# Editing a minibinder against an ester cyclase

The target is an ester cyclase from Pseudomonadota.

Target sequence: MDTSLMDLVNRHLDAENRHDLDTTLQTLHPDCVFEDLGLGWTFRGHAGAAHYYRLWWQAFDLVVRGERRHWSRDGCLVAETRFTGSHQDVFCGVPPTGRTLDLRMVVVVDFRDGLMAGERFYYDSRSLFQQLDMFAADGSWKSRSSTCTWPSLAQPA

Starting binder: MKLKEVMDIDGKFSKEDEELIVKIRIFEADNGKYLLIIENITTGKSEALIFDTENEAEQAAMYTLIQIAMHFDNVKPPITIYVQ

Predicted complex (target, then binder):
């Protein structure tokens, strides 16, 4: 058990739950890689990580709730986690719904030079968008934004 | 006009007999506005949108990616989003 890495993760979690970007970034390696496996998106470096946190923080009064931690023999952390909050502002172009977010996930954390070097967020994106009311009763996507319309570029014919 | 690139996304989506290669970029203009350019590389079609804030441009870019993924039946190829 590496108590310095445990202390680092605790400081990171506390900072992100205060939405304190500067303190959160201080726990991250400058070459960090953030992979959202639900959406299929990768963000790199402090700039990428900052953008990823702000996507969630601006849209929800987000609280990351840790449930269980599992440490691998090679020093990787596997965390059973929940993203919780209320959908009070735009999230990736989806207008606020006022609905409660309670998204279960597994987060895999890598470390380098005593800092968090990567986070991989594994979750069911269908659950995410179902909680944000993006599916009609027949299972089809709802049209909820007029900010940008992709169909003009998709070329159905 | 001087443009500073603040976000760059390359995506390739495919299902059965359909393929889309897309490039999405956001620029900060010297007048304080933000330009979102969405290009369909396969067809050469593009759209340009102007926003007052970086956040609005980013929200539109993210929503566009989600719409494309849904059109391709939730196919989610890995996409790196480069942020300056």
């Amino acid at each position: 058990m590496d108590t310095s890495l445990m202390d680092l993760v605790n400081r990171h979690l506390d900072a992100e739950n205060r939405h304190d970007l500067d303190t959160t970034l201080q726990t991250l390696h400058p070459d960090c890689v953030f992979e959202d496996l639900g959406l299929g998106w990768t963000f790199r470096g402090h700039a990428g990580a900052a953008h990823y946190y702000r996507l969630w923080w601006q849209a929800f009064d987000l609280v990351v709730r840790g449930e269980r931690r599992h440490w691998s023999r090679d020093g990787c952390l596997v965390a059973e986690t929940r993203f919780t909050g209320s959908h009070q502002d735009v999230f990736c172009g989806v207008p606020p719904t006022g609905r409660t977010l309670d998204l279960r996930m597994v987060v895999v954390v890598d470390f380098r030079d005593g800092l968090m070097a990567g986070e991989r967020f594994y979750y069911d994106s269908r659950s995410l968008f179902q909680q944000l009311d993006m599916f009609a009763a027949d299972g089809s996507w709802k049209s909820r934004s007029s900010t940008c319309t992709w169909p003009s570029l998709a070329q159905p014919a | 006009m001087k443009l500073k690139e603040v976000m760059d996304i390359d995506g390739k989506f495919s299902k059965e007999d359909e393929e889309l290669i897309v490039k999405i970029r956001i620029f900060e203009a010297d007048n304080g506005k933000y330009l979102l350019i969405i290009e369909n590389i396969t067809t050469g079609k593009s759209e340009a949108l102007i926003f007052d804030t970086e956040n609005e441009a980013e929200q539109a870019a993210m929503y566009t990616l989600i719409q494309i993924a849904m059109h391709f039946d939730n196919v989610k190829p890995p996409i790196t989003i480069y942020v300056q």

Every structure and change in binding here is predicted, not measured.

## Design 1

Problem: Say we engineer M70F/I79V into the binder. Its helix residue M70 touches target W141, and strand residue I79 pairs backbones with target G40 and T42. Gain, loss, or no real change?

Solution: A large predicted loss. No reliable pose emerges to implicate either edit. The start remains the working design.

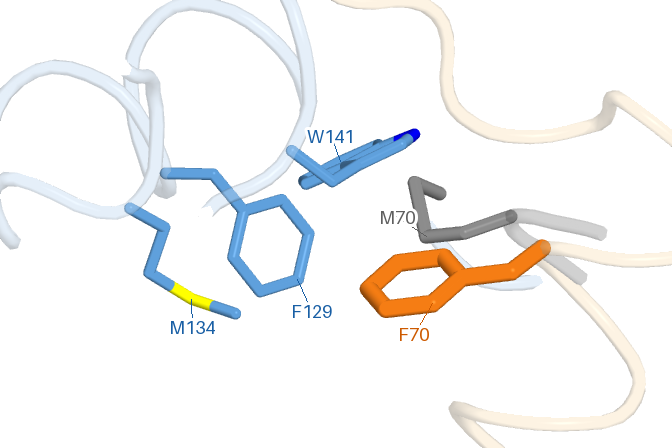
M70F near target F129, M134 and W141, with the old side chain gray, the new orange and target residues blue. Dashes in these pictures mark polar contacts in a single prediction; the text counts only contacts that most of the models share.

## Design 2

Problem: Binder I81 lies against target W41 and F43 and pairs backbones with T42. Would ordering I81E give a better binder?

Solution: No, a far worse one is predicted, with no dependable pose. This aromatic patch probably resists burying a charge.

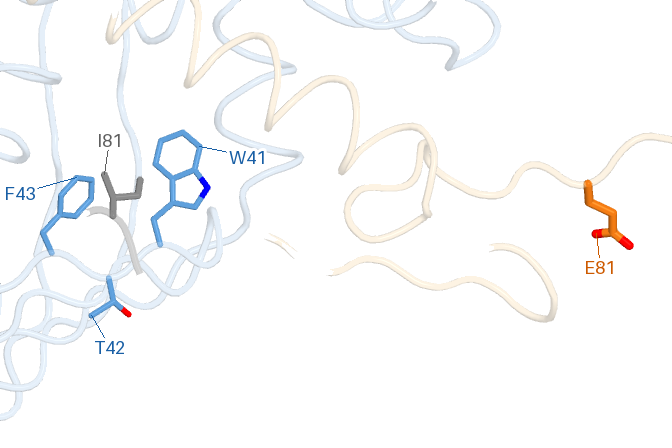
I81E laid onto the earlier pose, with target W41, T42 and F43.

## Design 3

Problem: M70F/V83I alters the contact with target W141 and the strand end touching target A47, G48 and H51. Is it a downgrade?

Solution: Yes, a steep predicted downgrade. Both side chains grow, but without a trustworthy pose, crowding is only a guess.

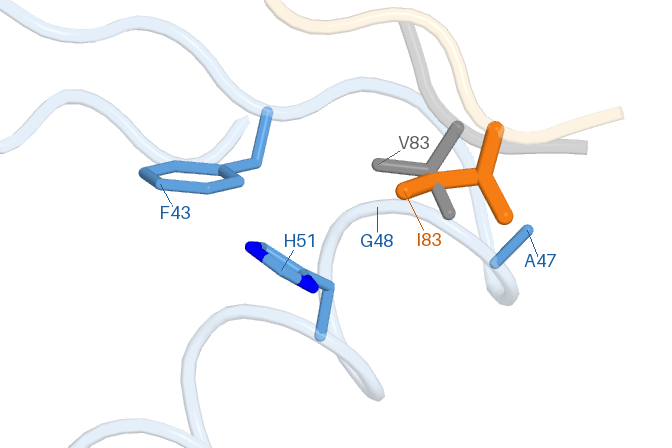
V83I beside target F43, A47, G48 and H51.

## Design 4

Problem: Binder I9 lacks steady contacts, while Q59 touches target V90 and hydrogen-bonds to the C92 and G93 backbone. Is complex formation favored by I9M/Q59N/M70P/V83K?

Solution: Strongly disfavored, the prediction says, leaving the pose uncertain. Proline may disrupt the helix, though no edit is isolated.

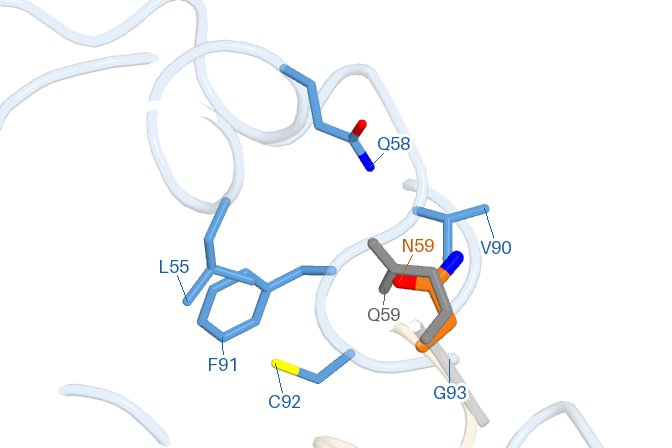
Q59N near target V90, C92 and G93.

## Design 5

Problem: I79S/I81M replaces both isoleucines paired with the target strand at G40 and T42. Does the target get a stronger partner?

Solution: No, a much weaker one is predicted. Both positions disengage, the binder shifts, and its D10 pairs with target T42 instead. Losing strand-favoring, beta-branched side chains may undo the original pairing.

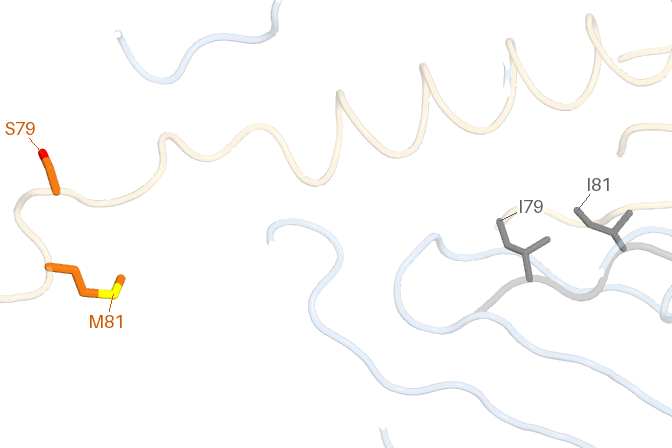
I79S and I81M, with the old binder laid onto the new pose.

## Design 6

Problem: Say we engineer N55S/E58Y/Q59F/M70F into the helix. Binder N55, E58 and Q59 hydrogen-bond to target Q58, H51 and the C92 loop, respectively. Gain, loss, or neither?

Solution: A large computed loss, without a credible pose. Trading polar anchors for bulky rings may be responsible.

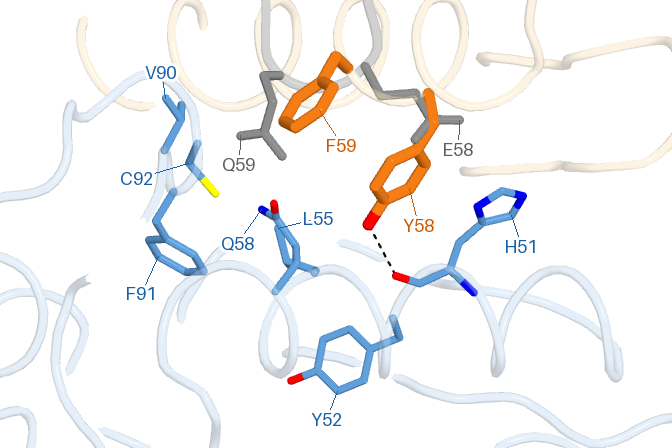
Q59F and E58Y near target H51, L55, V90 and C92.

## Design 7

Problem: Binder K45 touches target L153, M62 meets target W41 and C92, I68 meets target W150, and Q84 grazes target A47. Would K45S/M62F/I68V/Q84K give a better binder?

Solution: No, a worse one is predicted, so the start still stands. Binder F62 additionally reaches target F43 and L55, but the pose shifts. Lost hydrogen bonds to target C92 and G93 may outweigh the added packing.

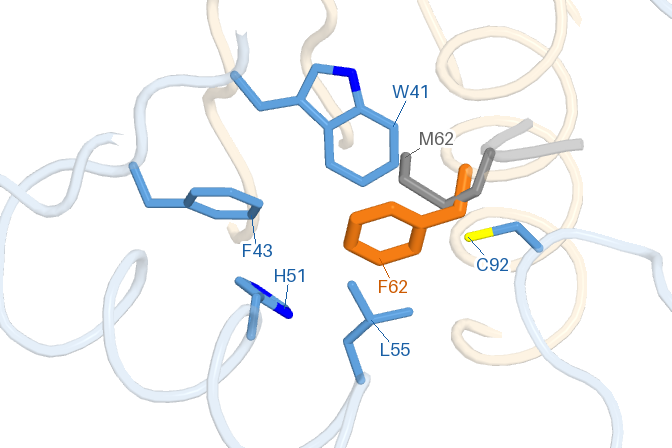
M62F among target W41, F43, L55 and C92.

## Design 8

Problem: Binder M70 rests against target W141, and strand residue P78 brushes target G40. Should M70F/P78N be considered a downgrade?

Solution: No, a predicted upgrade, and both edits are kept. Binder F70 nestles among target S125, R126, F129, F135 and W141, plausibly filling an aromatic pocket. M70F also appears in earlier losses, so its companion edits evidently matter, and P78N may contribute.

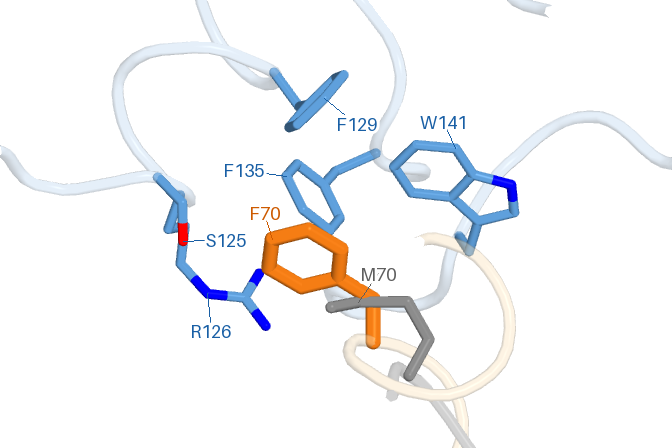
M70F among target S125, R126, F129, F135 and W141.

## Design 9

Problem: Binder helix residue Q67 only skims target C148, W150 and P151. Does Q67E favor or disfavor complex formation?

Solution: Formation is predicted to be favored, and the edit is kept. E67 hydrogen-bonds to target W141 and S143, whose donor groups probably suit a carboxylate.

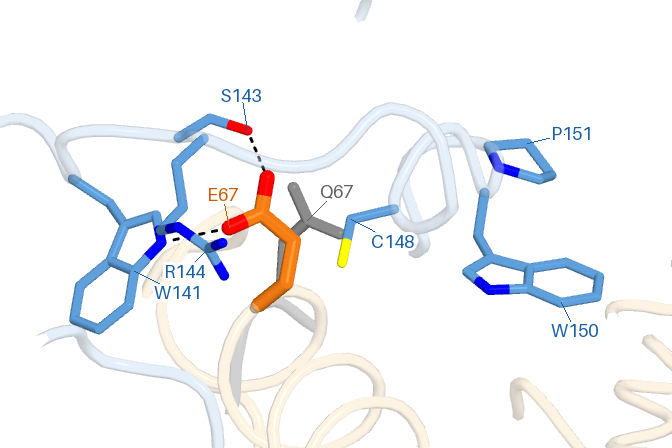
Q67E near target W141, S143, C148 and W150.

## Design 10

Problem: Binder N40 touches target W150. Binder Y63 lies along target C92 to V94 and hydrogen-bonds to W141 and the R144 backbone. Does N40H/Y63F make a stronger partner?

Solution: No, a predicted equivalent, which is set aside. H40 disengages, while F63 stays on target C92 and G93. The binder shifts, bringing its F13, K15 and E18 onto target W150, perhaps in compensation.

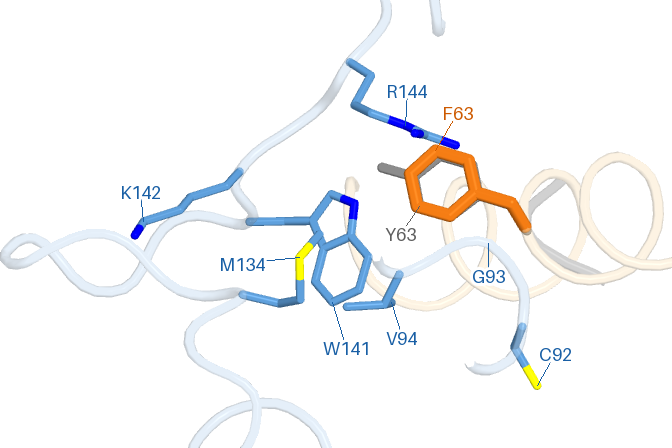
Y63F near target C92, G93, W141 and R144.

## Design 11

Problem: Say we introduce L49V/M62N/Y63F/F70D. Binder L49 has no steady contact, while the three helix residues cover target W41, C92 and the W141 pocket. Gain, loss, or neither?

Solution: A large predicted loss. The pose moves, N62 loses target L55, and D70 retains only target W141. Polar replacements probably suit these hydrophobic surfaces poorly.

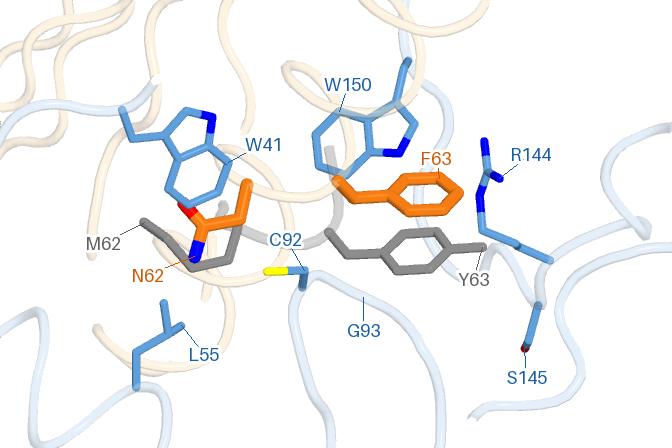
Y63F and M62N near target W41, L55, C92 and R144.

## Design 12

Problem: Binder A48 lacks steady contacts, I66 and I79 both touch target W41, and T80 grazes target T42 and R44. Would ordering A48S/I66V/I79V/T80Q give a better binder?

Solution: Yes, a better one is predicted, and all four edits are kept. Both valines still touch target W41, while Q80 lies against target T42 and hydrogen-bonds to R44. Glutamine's reach may help, but it is not tested alone.

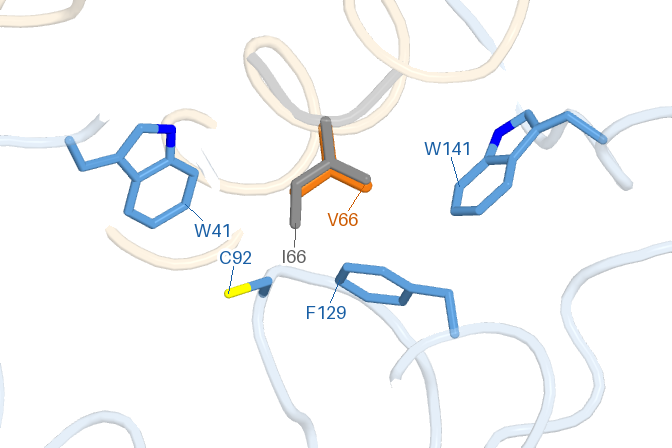
I66V among target W41, C92, F129 and W141.

## Design 13

Problem: Binder L20 touches target W150, and loop residue H71 brushes target W141 and S143. Is L20S/H71Y a downgrade?

Solution: No, a predicted lateral move, not adopted. In a shifted pose, S20 disengages and Y71 meets target A154 to P156, possibly an even trade.

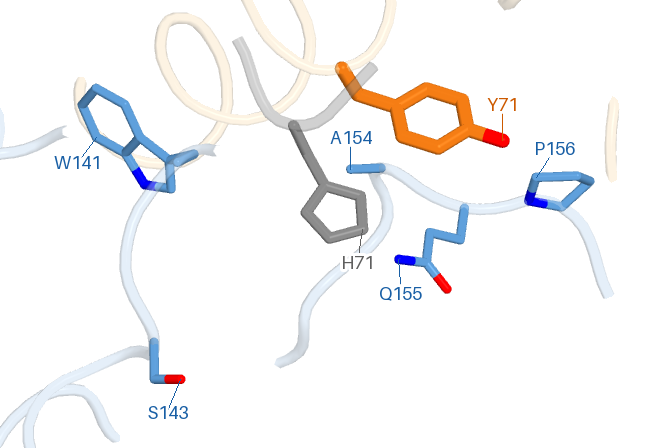
H71Y with target W141, S143, A154, Q155 and P156.

## Design 14

Problem: On the binder's strands, E47 grazes target T147 and Q80 hydrogen-bonds to target R44. Does E47L/Q80F favor or disfavor complex formation?

Solution: Neither, as modelled, so the edits are dropped. L47 reaches target T149 and L153, while F80 keeps only target T42. The lost hydrogen bond seems either minor or offset by new packing.

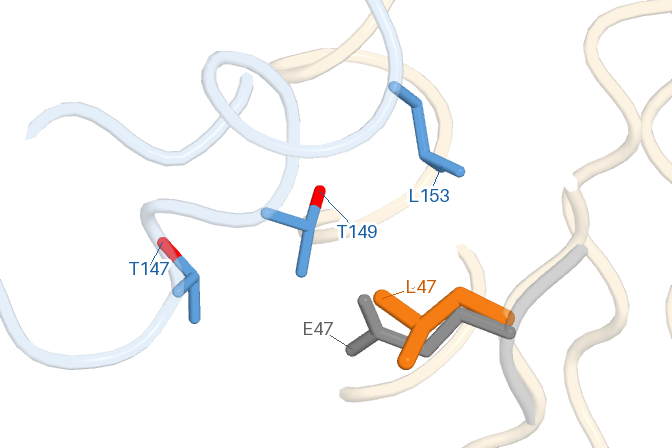
E47L near target T147, T149 and L153.

## Design 15

Problem: V66I/V79I reverses two earlier edits, both against target W41. Does the target get a stronger partner?

Solution: No, a predicted equivalent, and the valines stay. The isoleucines regain packing with target C92 and G40 to no evident benefit, suggesting that design 12 owes its gain to A48S, T80Q or both.

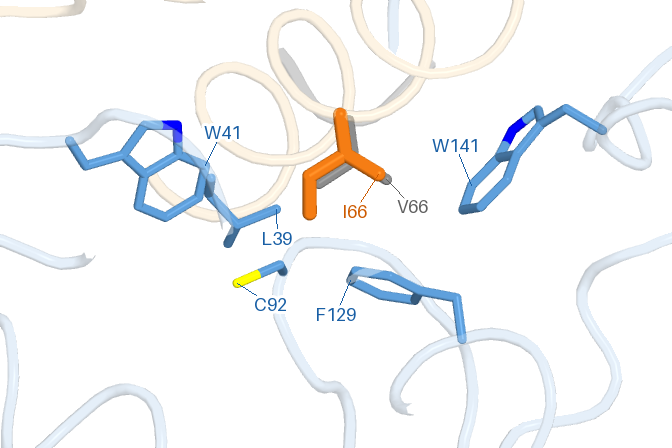
V66I among target W41, C92, F129 and W141.

## Design 16

Problem: Say we engineer F72M/P77Y. Binder loop residue F72 touches target W150 and L153, and P77 touches target L39. Gain, loss, or neither?

Solution: A predicted loss. Y77 keeps target L39, but M72 disengages and binder Y63 leaves target W141. Losing either the phenyl ring or proline's rigidity could explain it.

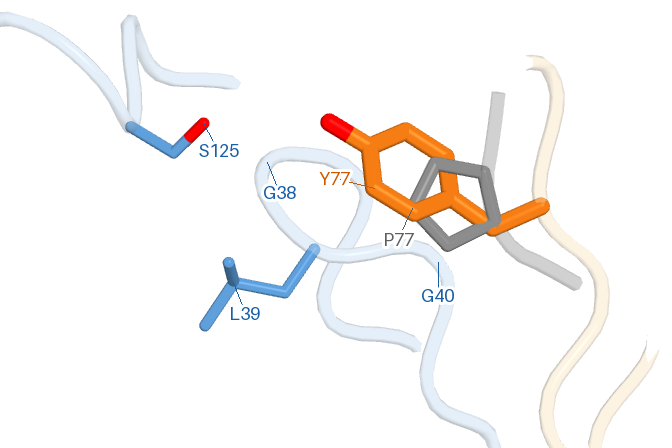
P77Y near target G38, L39, G40 and S125.

## Design 17

Problem: Binder I81 still covers target W41 and F43. Would ordering I81V give a better binder?

Solution: No, an equivalent one is expected, and I81 stays. Valine loses target W41 but keeps F43 and the T42 backbone pairing, so a smaller branched hydrophobe apparently suffices.

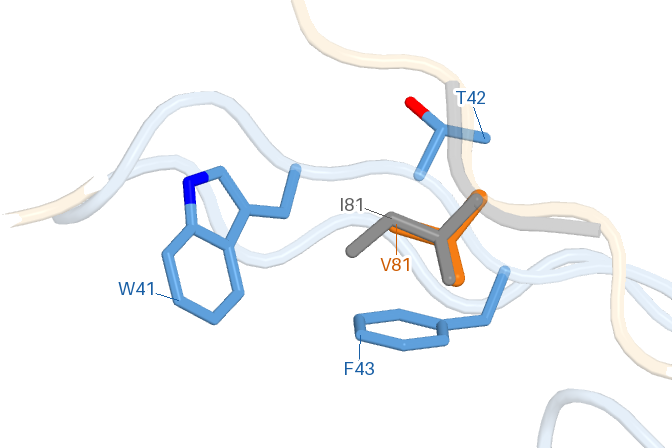
I81V beside target W41, T42 and F43.

## Design 18

Problem: Binder Y63 touches target C92 and G93 and hydrogen-bonds to W141 and the R144 backbone. Is Y63L a downgrade from the working design?

Solution: No, a predicted lateral move, not kept. L63 touches target G93 and R144, while binder E67 takes over the backbone hydrogen bond, perhaps making tyrosine dispensable.

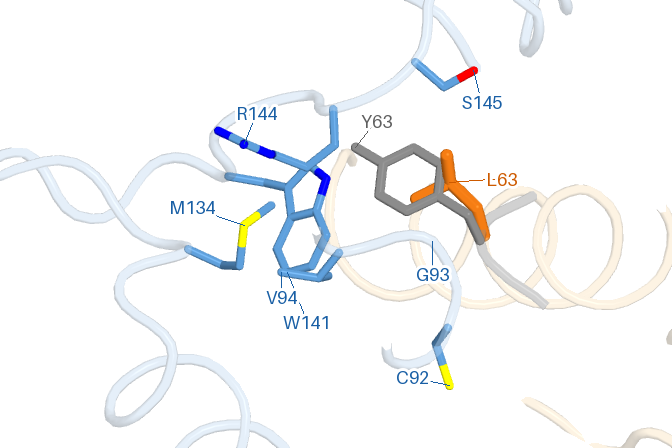
Y63L near target C92, G93, W141 and R144.

## What the target wants

The best is design 12, which carries A48S/I66V/Q67E/M70F/P78N/I79V/T80Q and is predicted to bind far better than the start.

Final binder: MKLKEVMDIDGKFSKEDEELIVKIRIFEADNGKYLLIIENITTGKSESLIFDTENEAEQAAMYTLVEIAFHFDNVKPNVQIYVQ

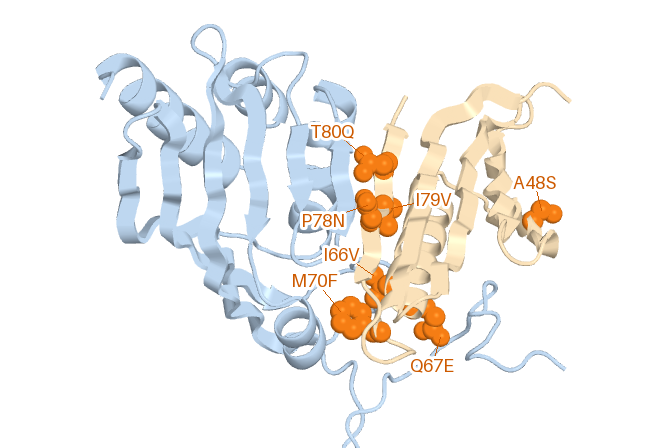
The final complex, with the target pale blue, the binder pale orange and side chains differing from the start as orange spheres.

The predictions favor a binder strand paired with target G40 and T42, carrying branched hydrophobes at 79 and 81. Isoleucine or valine serves in the final background, with V83 nearby against target A47, G48 and H51.

On the binder's helix, they favor M62 and valine or isoleucine at 66 against target W41, F70 (gained together with N78) in the target's F129/F135/W141 pocket, and Q59 bonded to the target's C92 loop. Binder E67, accepting hydrogen bonds from target W141 and S143, is the only gain traced to one edit. Binder F72 covers target W150 and L153, while binder positions 63 and 80 tolerate some hydrophobic replacements.

The predictions disfavor glutamate at binder 81. Less certainly, since these edits come in groups, they also disfavor serine at 79 with methionine at 81, proline or aspartate at 70, rings at 58 and 59, and replacing M62 or the F72/P77 pair.